Interviewer: The target is a nuclear transport factor 2 family protein from Alphaproteobacteria: MRTPELAFIEHECLRLQALYCHTADRGDVEGFVGLFAPTASITVPEHPSFTGHDAIRASIQALAASGVTFRHITTNGLIEATSADAARGSCYLVVFNSTAPADGDGWRPMSLPSTVGQYDDTFVRTPQGWRFQSRVLTRVFRRLDDPILAAARGAQQ

The starting design is a 67-residue minibinder: MKKHTILTDEQAEVIAREVMEVFKIPDEPDKLEATKAFVKVLIAQNEDFDLSSKPGDIAEALIRPIQ

What does the site look like?

Designer: The binder's second helix lies across the target's Pro48, Phe50 and the helix bearing Ala58 and Ala62. Its tail reaches toward the target's Tyr20, Phe32 and His72. Every structure and binding outcome here is a computed prediction, with nothing measured experimentally.

Interviewer: L42W replaces a second-helix leucine that rests on the target's Pro48 and Phe50. Does this mutant bind more tightly than the start?

Designer: No, less tightly, by prediction. It has no reliable pose, perhaps because tryptophan is too bulky here.

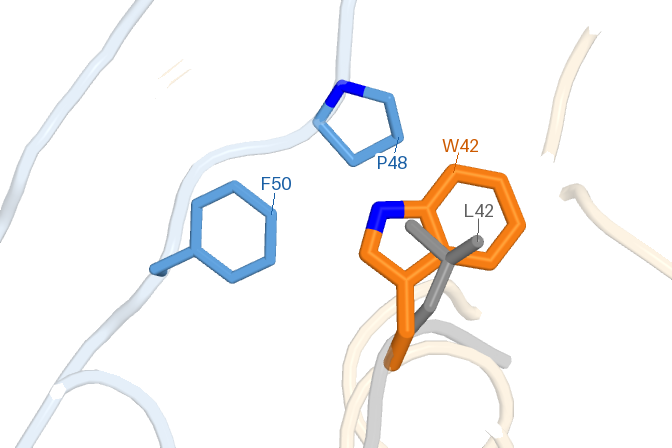
L42W beside target Pro48 and Phe50, with the old side chain gray, the new one orange and target residues blue. Throughout, dashed lines are the polar contacts of just the one model drawn; the text goes by what most predictions agree on, which may be fewer bonds.

Interviewer: R64Q comes with Q67E. Third-helix Arg64 touches target His47 near Arg139, while the tail's Gln67 hydrogen-bonds to target Thr115 and Tyr119. How does the pair change affinity?

Designer: It probably lowers it. The modelled placement is uncertain, and I cannot separate the replacements.

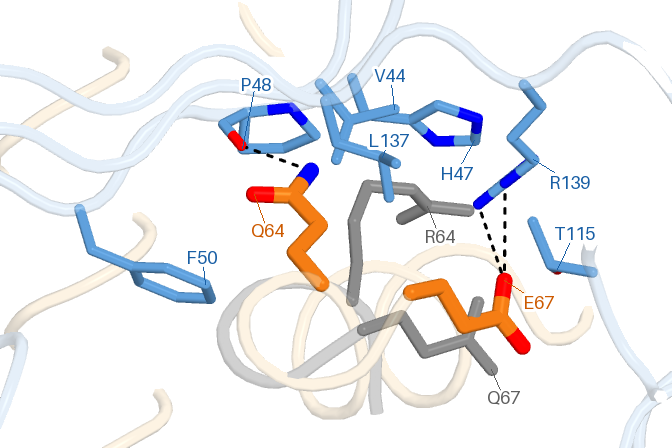
R64Q and Q67E with target His47, Thr115 and Arg139.

Interviewer: A34W and K54H alter a second-helix alanine against target Gln61 and a loop lysine against target Gln156. Are they worth keeping?

Designer: No, predicted binding declines sharply, leaving no dependable pose. Tryptophan may crowd the target's helix, though histidine could contribute.

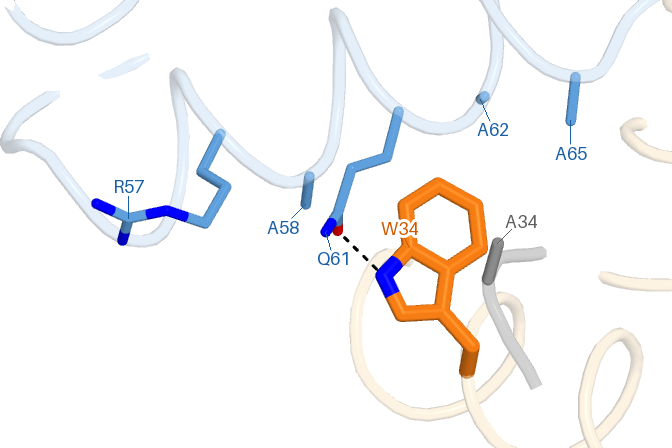
A34W with target Ala58, Gln61 and Ala62.

Interviewer: How would you categorise R64F, at the arginine touching target His47?

Designer: Affinity-neutral, as computed. Phenylalanine meets target His47 and Leu149 and removes a positive charge near Arg139, but lost first-helix contacts may offset that.

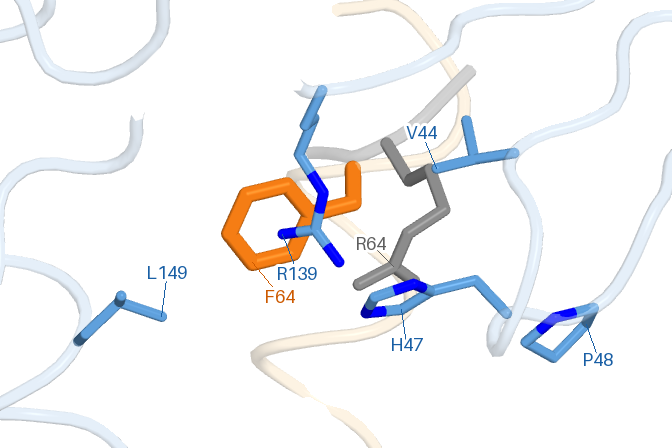
R64F with target His47, Arg139 and Leu149.

Interviewer: Take F38R with I63L. Second-helix Phe38 covers target Phe50, Ala58, Ser59 and Ala62; third-helix Ile63 meets target Phe70 and Ile148. Tighter or looser?

Designer: Much looser in the prediction, with no trustworthy placement. Burying a charge in that largely nonpolar patch is a plausible cost, but neither replacement is isolated.

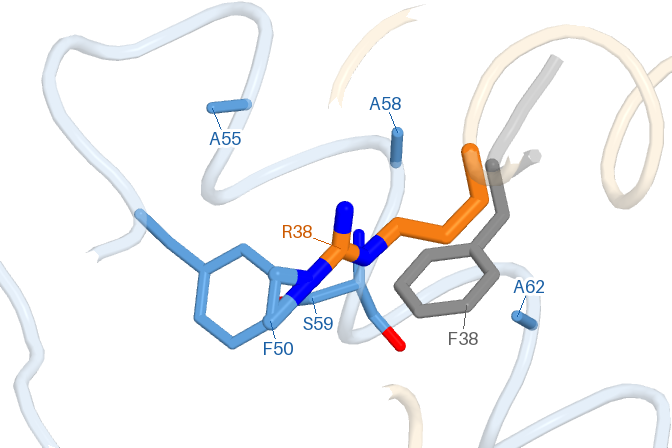
F38R with target Phe50, Ala58, Ser59 and Ala62.

Interviewer: P65W replaces a tail proline that touches target Phe50 and hydrogen-bonds through its backbone to target Tyr20. Does it bind more tightly?

Designer: Yes, it is predicted to bind far more tightly, and it becomes the current lead. Tryptophan reaches the target's Phe32, Ile42, Pro48, Phe50, Ser59, Ile60 and Leu63. Its broad ring apparently fills a hydrophobic pocket that proline leaves mostly empty.

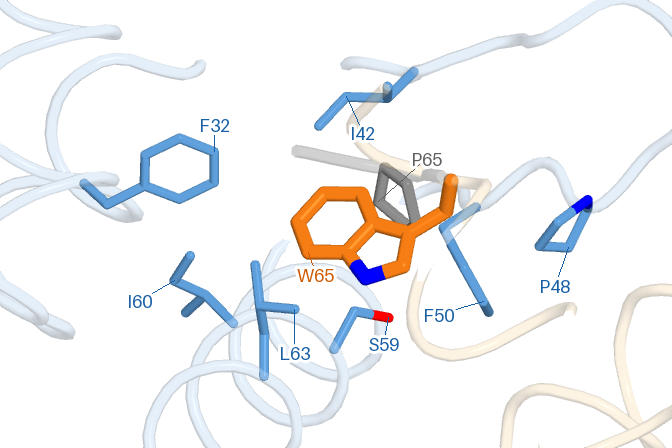
P65W with target Phe32, Ile42, Phe50, Ile60 and Leu63.

Interviewer: In that lead, Arg64 lies against target Arg139, Arg142 and Leu149, and the tail's Ile66 against target Tyr20, Leu63, Phe70 and His72. What does R64F plus I66T do to affinity?

Designer: It raises predicted affinity, so both join Trp65 in the current lead. Phe64 settles against target Ile148 and Leu149, and Thr66 hydrogen-bonds to target His72 and, through its backbone, Tyr119. Less charge repulsion and a well-placed hydroxyl may both help; neither appears alone on this background.

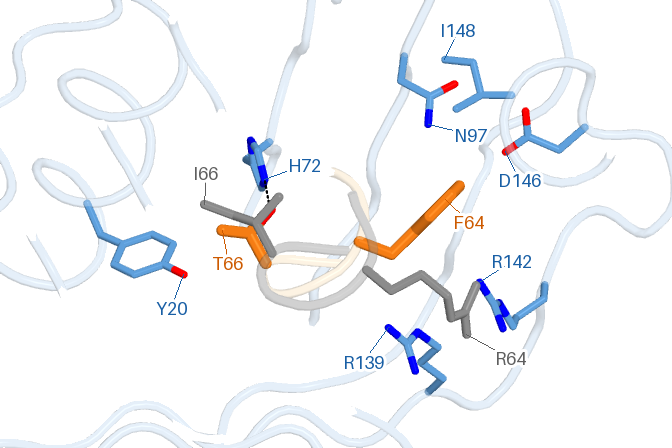
R64F and I66T with target His72, Arg139, Arg142 and Ile148.

Interviewer: The binder's loop residue Asn46 touches target Pro48 and hydrogen-bonds to the backbone of target Ser49. Is N46L worth adopting?

Designer: No, expected binding falls steeply, and no convincing pose emerges. Leucine's side chain cannot make that bond, which may anchor the loop.

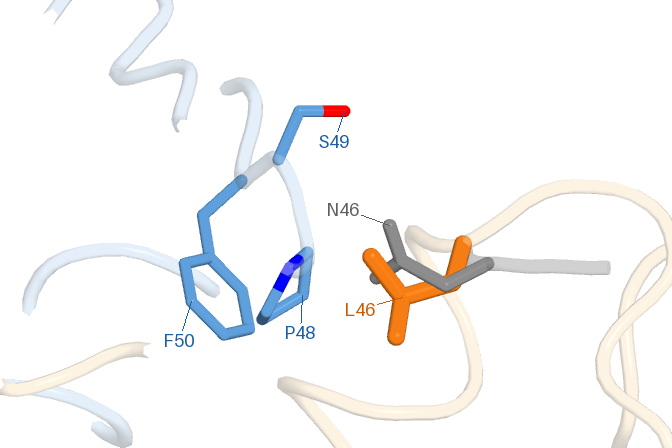
N46L laid onto the earlier design's pose, with target Pro48, Ser49 and Phe50.

Interviewer: In the second helix, Ala34 touches target Gln61 and Gln45 hydrogen-bonds to the backbone of target Thr51. Which category fits A34L with Q45F?

Designer: Strongly affinity-reducing, by prediction, with the placement unresolved. Crowding at 34 or the missing polar group at 45 could be responsible.

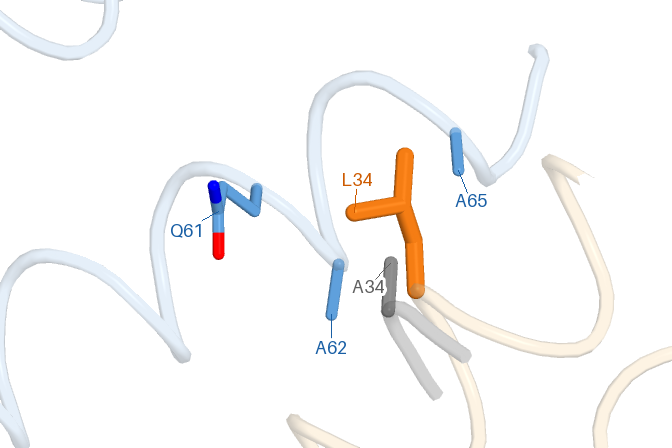
A34L with target Gln61, Ala62 and Ala65.

Interviewer: F64Y and W65S change the ring against target Ile148 and Leu149 and the tryptophan in the pocket. Tighter or looser than the current lead?

Designer: Looser, as modelled. Tyr64 hydrogen-bonds to target Arg139, but Ser65 retains only target Phe50. I suspect the emptied pocket, though this pair cannot establish that.

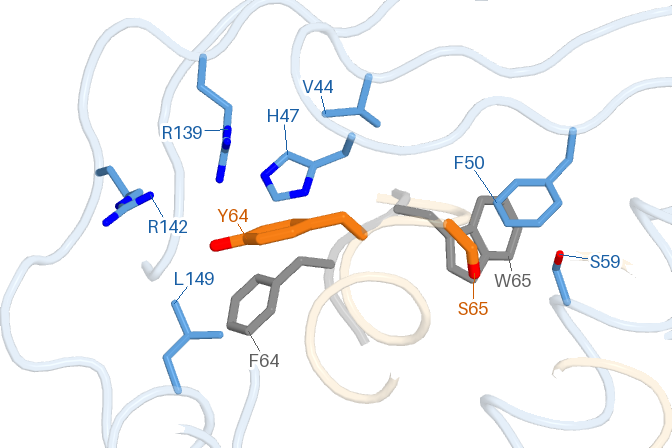
F64Y and W65S with target His47, Phe50, Arg139 and Leu149.

Interviewer: F49V shrinks a loop residue resting on target Pro48. Does that mutant bind more tightly?

Designer: No, far less tightly in the prediction. Valine scarcely reaches the proline, and contacts shift elsewhere. The aromatic ring may brace this loop against the target's strand.

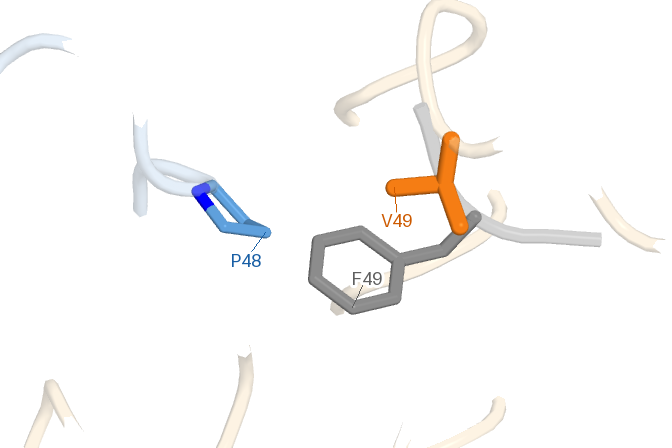
F49V with target Pro48.

Interviewer: Third-helix Glu60 forms salt bridges with target Arg142 and Arg153. The binder's Gln67 now hydrogen-bonds to target Asn97 and Ser114. How do E60Q and Q67W together affect affinity?

Designer: They are expected to lower it greatly, and the pose becomes unreliable. One removes a complementary charge and the other puts bulk in a polar network, so either could hurt.

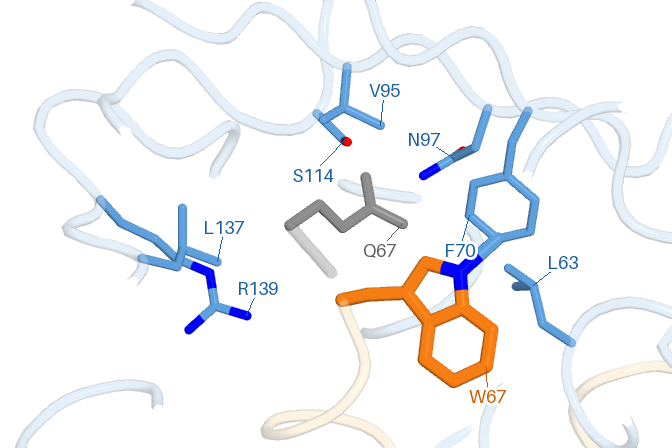
Q67W with target Phe70, Val95, Asn97 and Ser114.

Interviewer: Would F64Y alone, against target Ile148 and Leu149, be worth keeping?

Designer: Not especially; computed binding barely changes, so Phe64 stays. Tyrosine keeps that packing and adds hydrogen bonds to target Asp146 and the Leu149 backbone, which perhaps only repay the cost of shedding water. This points to W65S as the liability in the earlier pair.

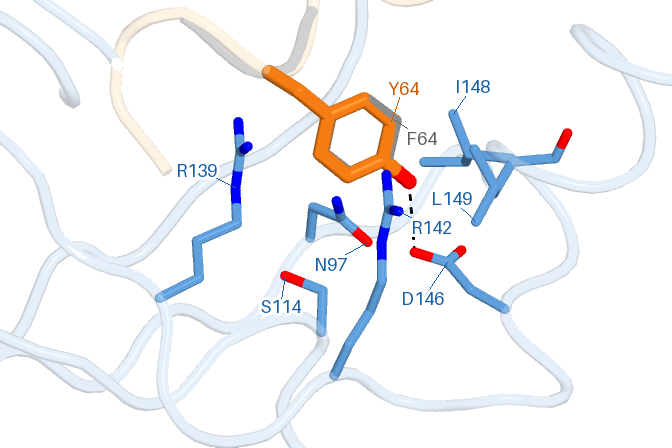
F64Y with target Asp146, Ile148 and Leu149.

Interviewer: How do you classify T5I, at a loop threonine with no persistent target contact?

Designer: Affinity-neutral, by prediction, and it is not carried forward. Isoleucine makes no lasting contact either, which likely explains it.

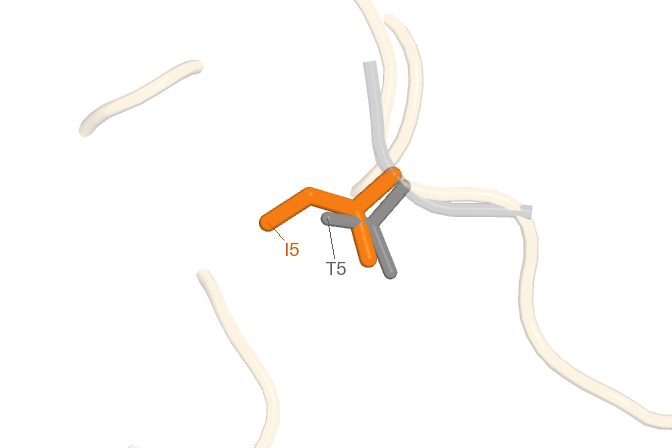
T5I, with no target residue near enough to draw.

Interviewer: N46V with F64L replaces the asparagine bonded to target Ser49 and the ring on target Ile148 and Leu149. Tighter or looser?

Designer: Much looser, as predicted, with no credible pose. That resembles N46L and fits a need for the asparagine's hydrogen bond, although Leu64 may share the blame.

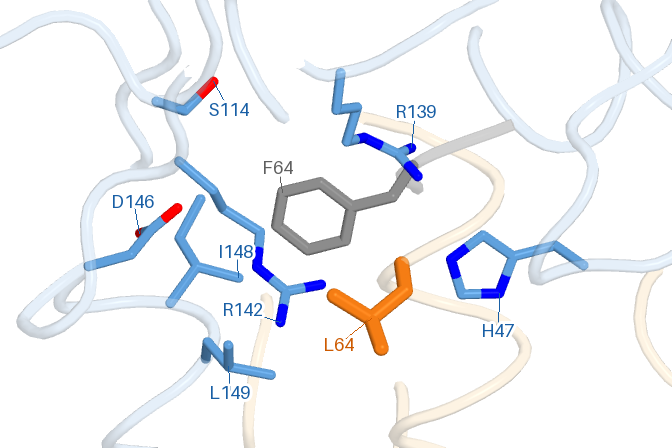
F64L with target Arg139, Ile148 and Leu149.

Interviewer: F49Y and W65G alter the ring on target Pro48 and the pocket tryptophan. Is binding tighter?

Designer: No, it is modelled as weaker. Tyr49 still rests on target Pro48, but Gly65 only grazes the pocket and Thr66 loses target His72. Lost pocket filling seems the likelier cause.

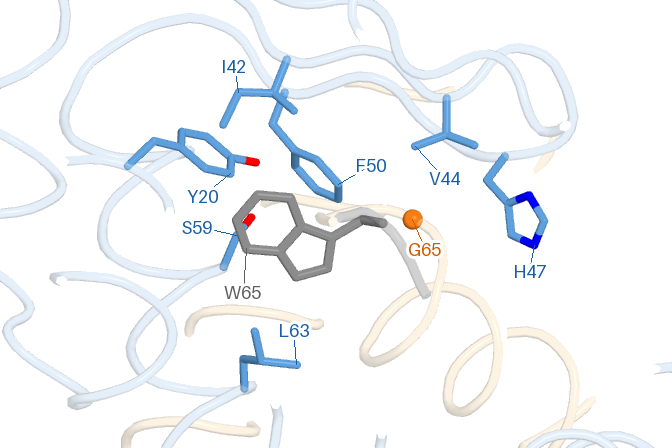
W65G with target Ile42, Phe50, Ser59 and Leu63.

Interviewer: The binder's Lys54 touches target Gln156, and its third-helix Leu62 touches target Ala62. How does K54H with L62R change affinity?

Designer: It probably lowers it, according to the prediction. Both new residues keep those partners, while Glu60's hydrogen bond to target Gln156 and some packing elsewhere disappear. The contacts do not single out a cause.

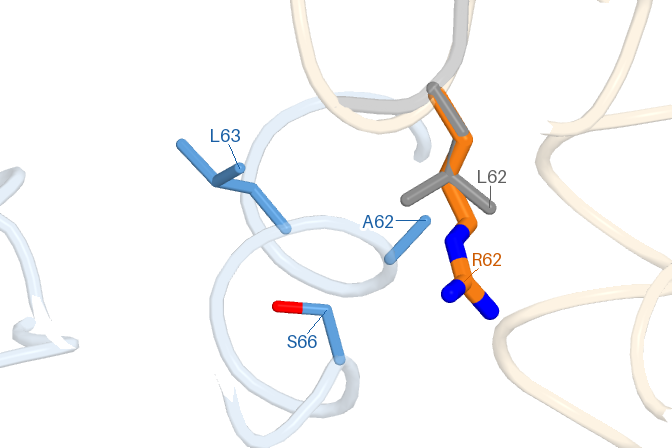
L62R with target Ala62, Leu63 and Ser66.

Interviewer: Is L62I, at that same leucine against target Ala62, worth adopting?

Designer: No, predicted binding declines markedly. Ile62 holds no consistent target contact, and neighbouring Ile63 loses target Phe70. Branching close to the backbone may disturb how this helix sits.

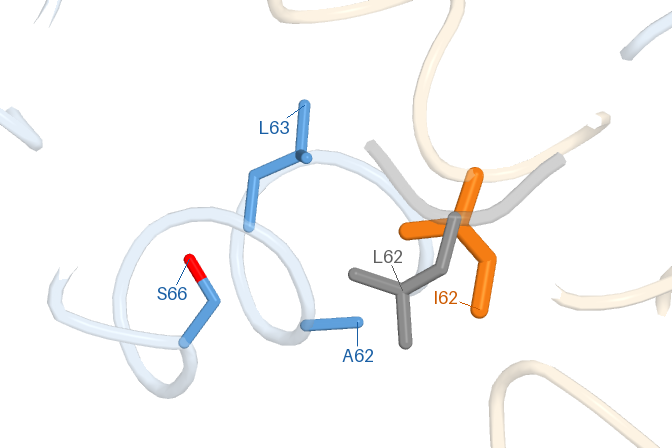
L62I with target Ala62, Leu63 and Ser66.

Interviewer: Which design ranks best overall?

Designer: The mutant carrying R64F, P65W and I66T, predicted to bind far more tightly than the start: MKKHTILTDEQAEVIAREVMEVFKIPDEPDKLEATKAFVKVLIAQNEDFDLSSKPGDIAEALIFWTQ

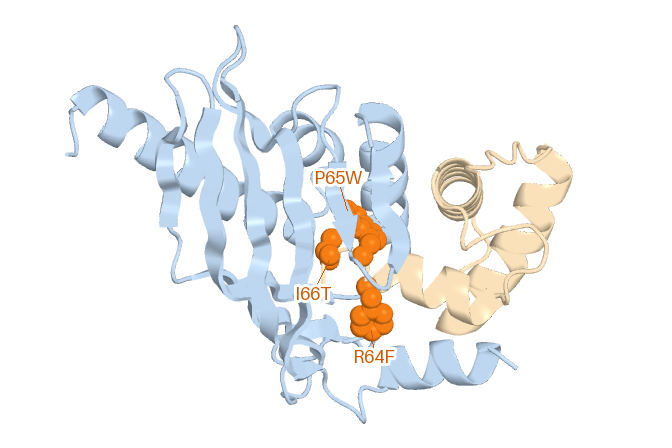
The final complex, with the target pale blue, the binder pale orange and side chains that differ from the start as orange spheres.

Interviewer: What does this target want from a binder?

Designer: The predictions most clearly favor tryptophan at binder position 65, filling the pocket around target Phe32, Ile42 and Phe50. Beside it, they favor phenylalanine or tyrosine at 64 against target Ile148 and Leu149, together with threonine at 66 bonding to target His72.

They also favor keeping the binder's Asn46 for its hydrogen bond to the target's strand, an aromatic ring at 49, and leucines at 42 and 62. Paired replacements suggest, less firmly, keeping Ala34 small, Phe38 hydrophobic, Glu60 acidic, and Gln45 and Gln67 polar. They disfavor small residues at 65, extra bulk at 42, nonpolar residues at 46, and even the seemingly conservative isoleucine at 62.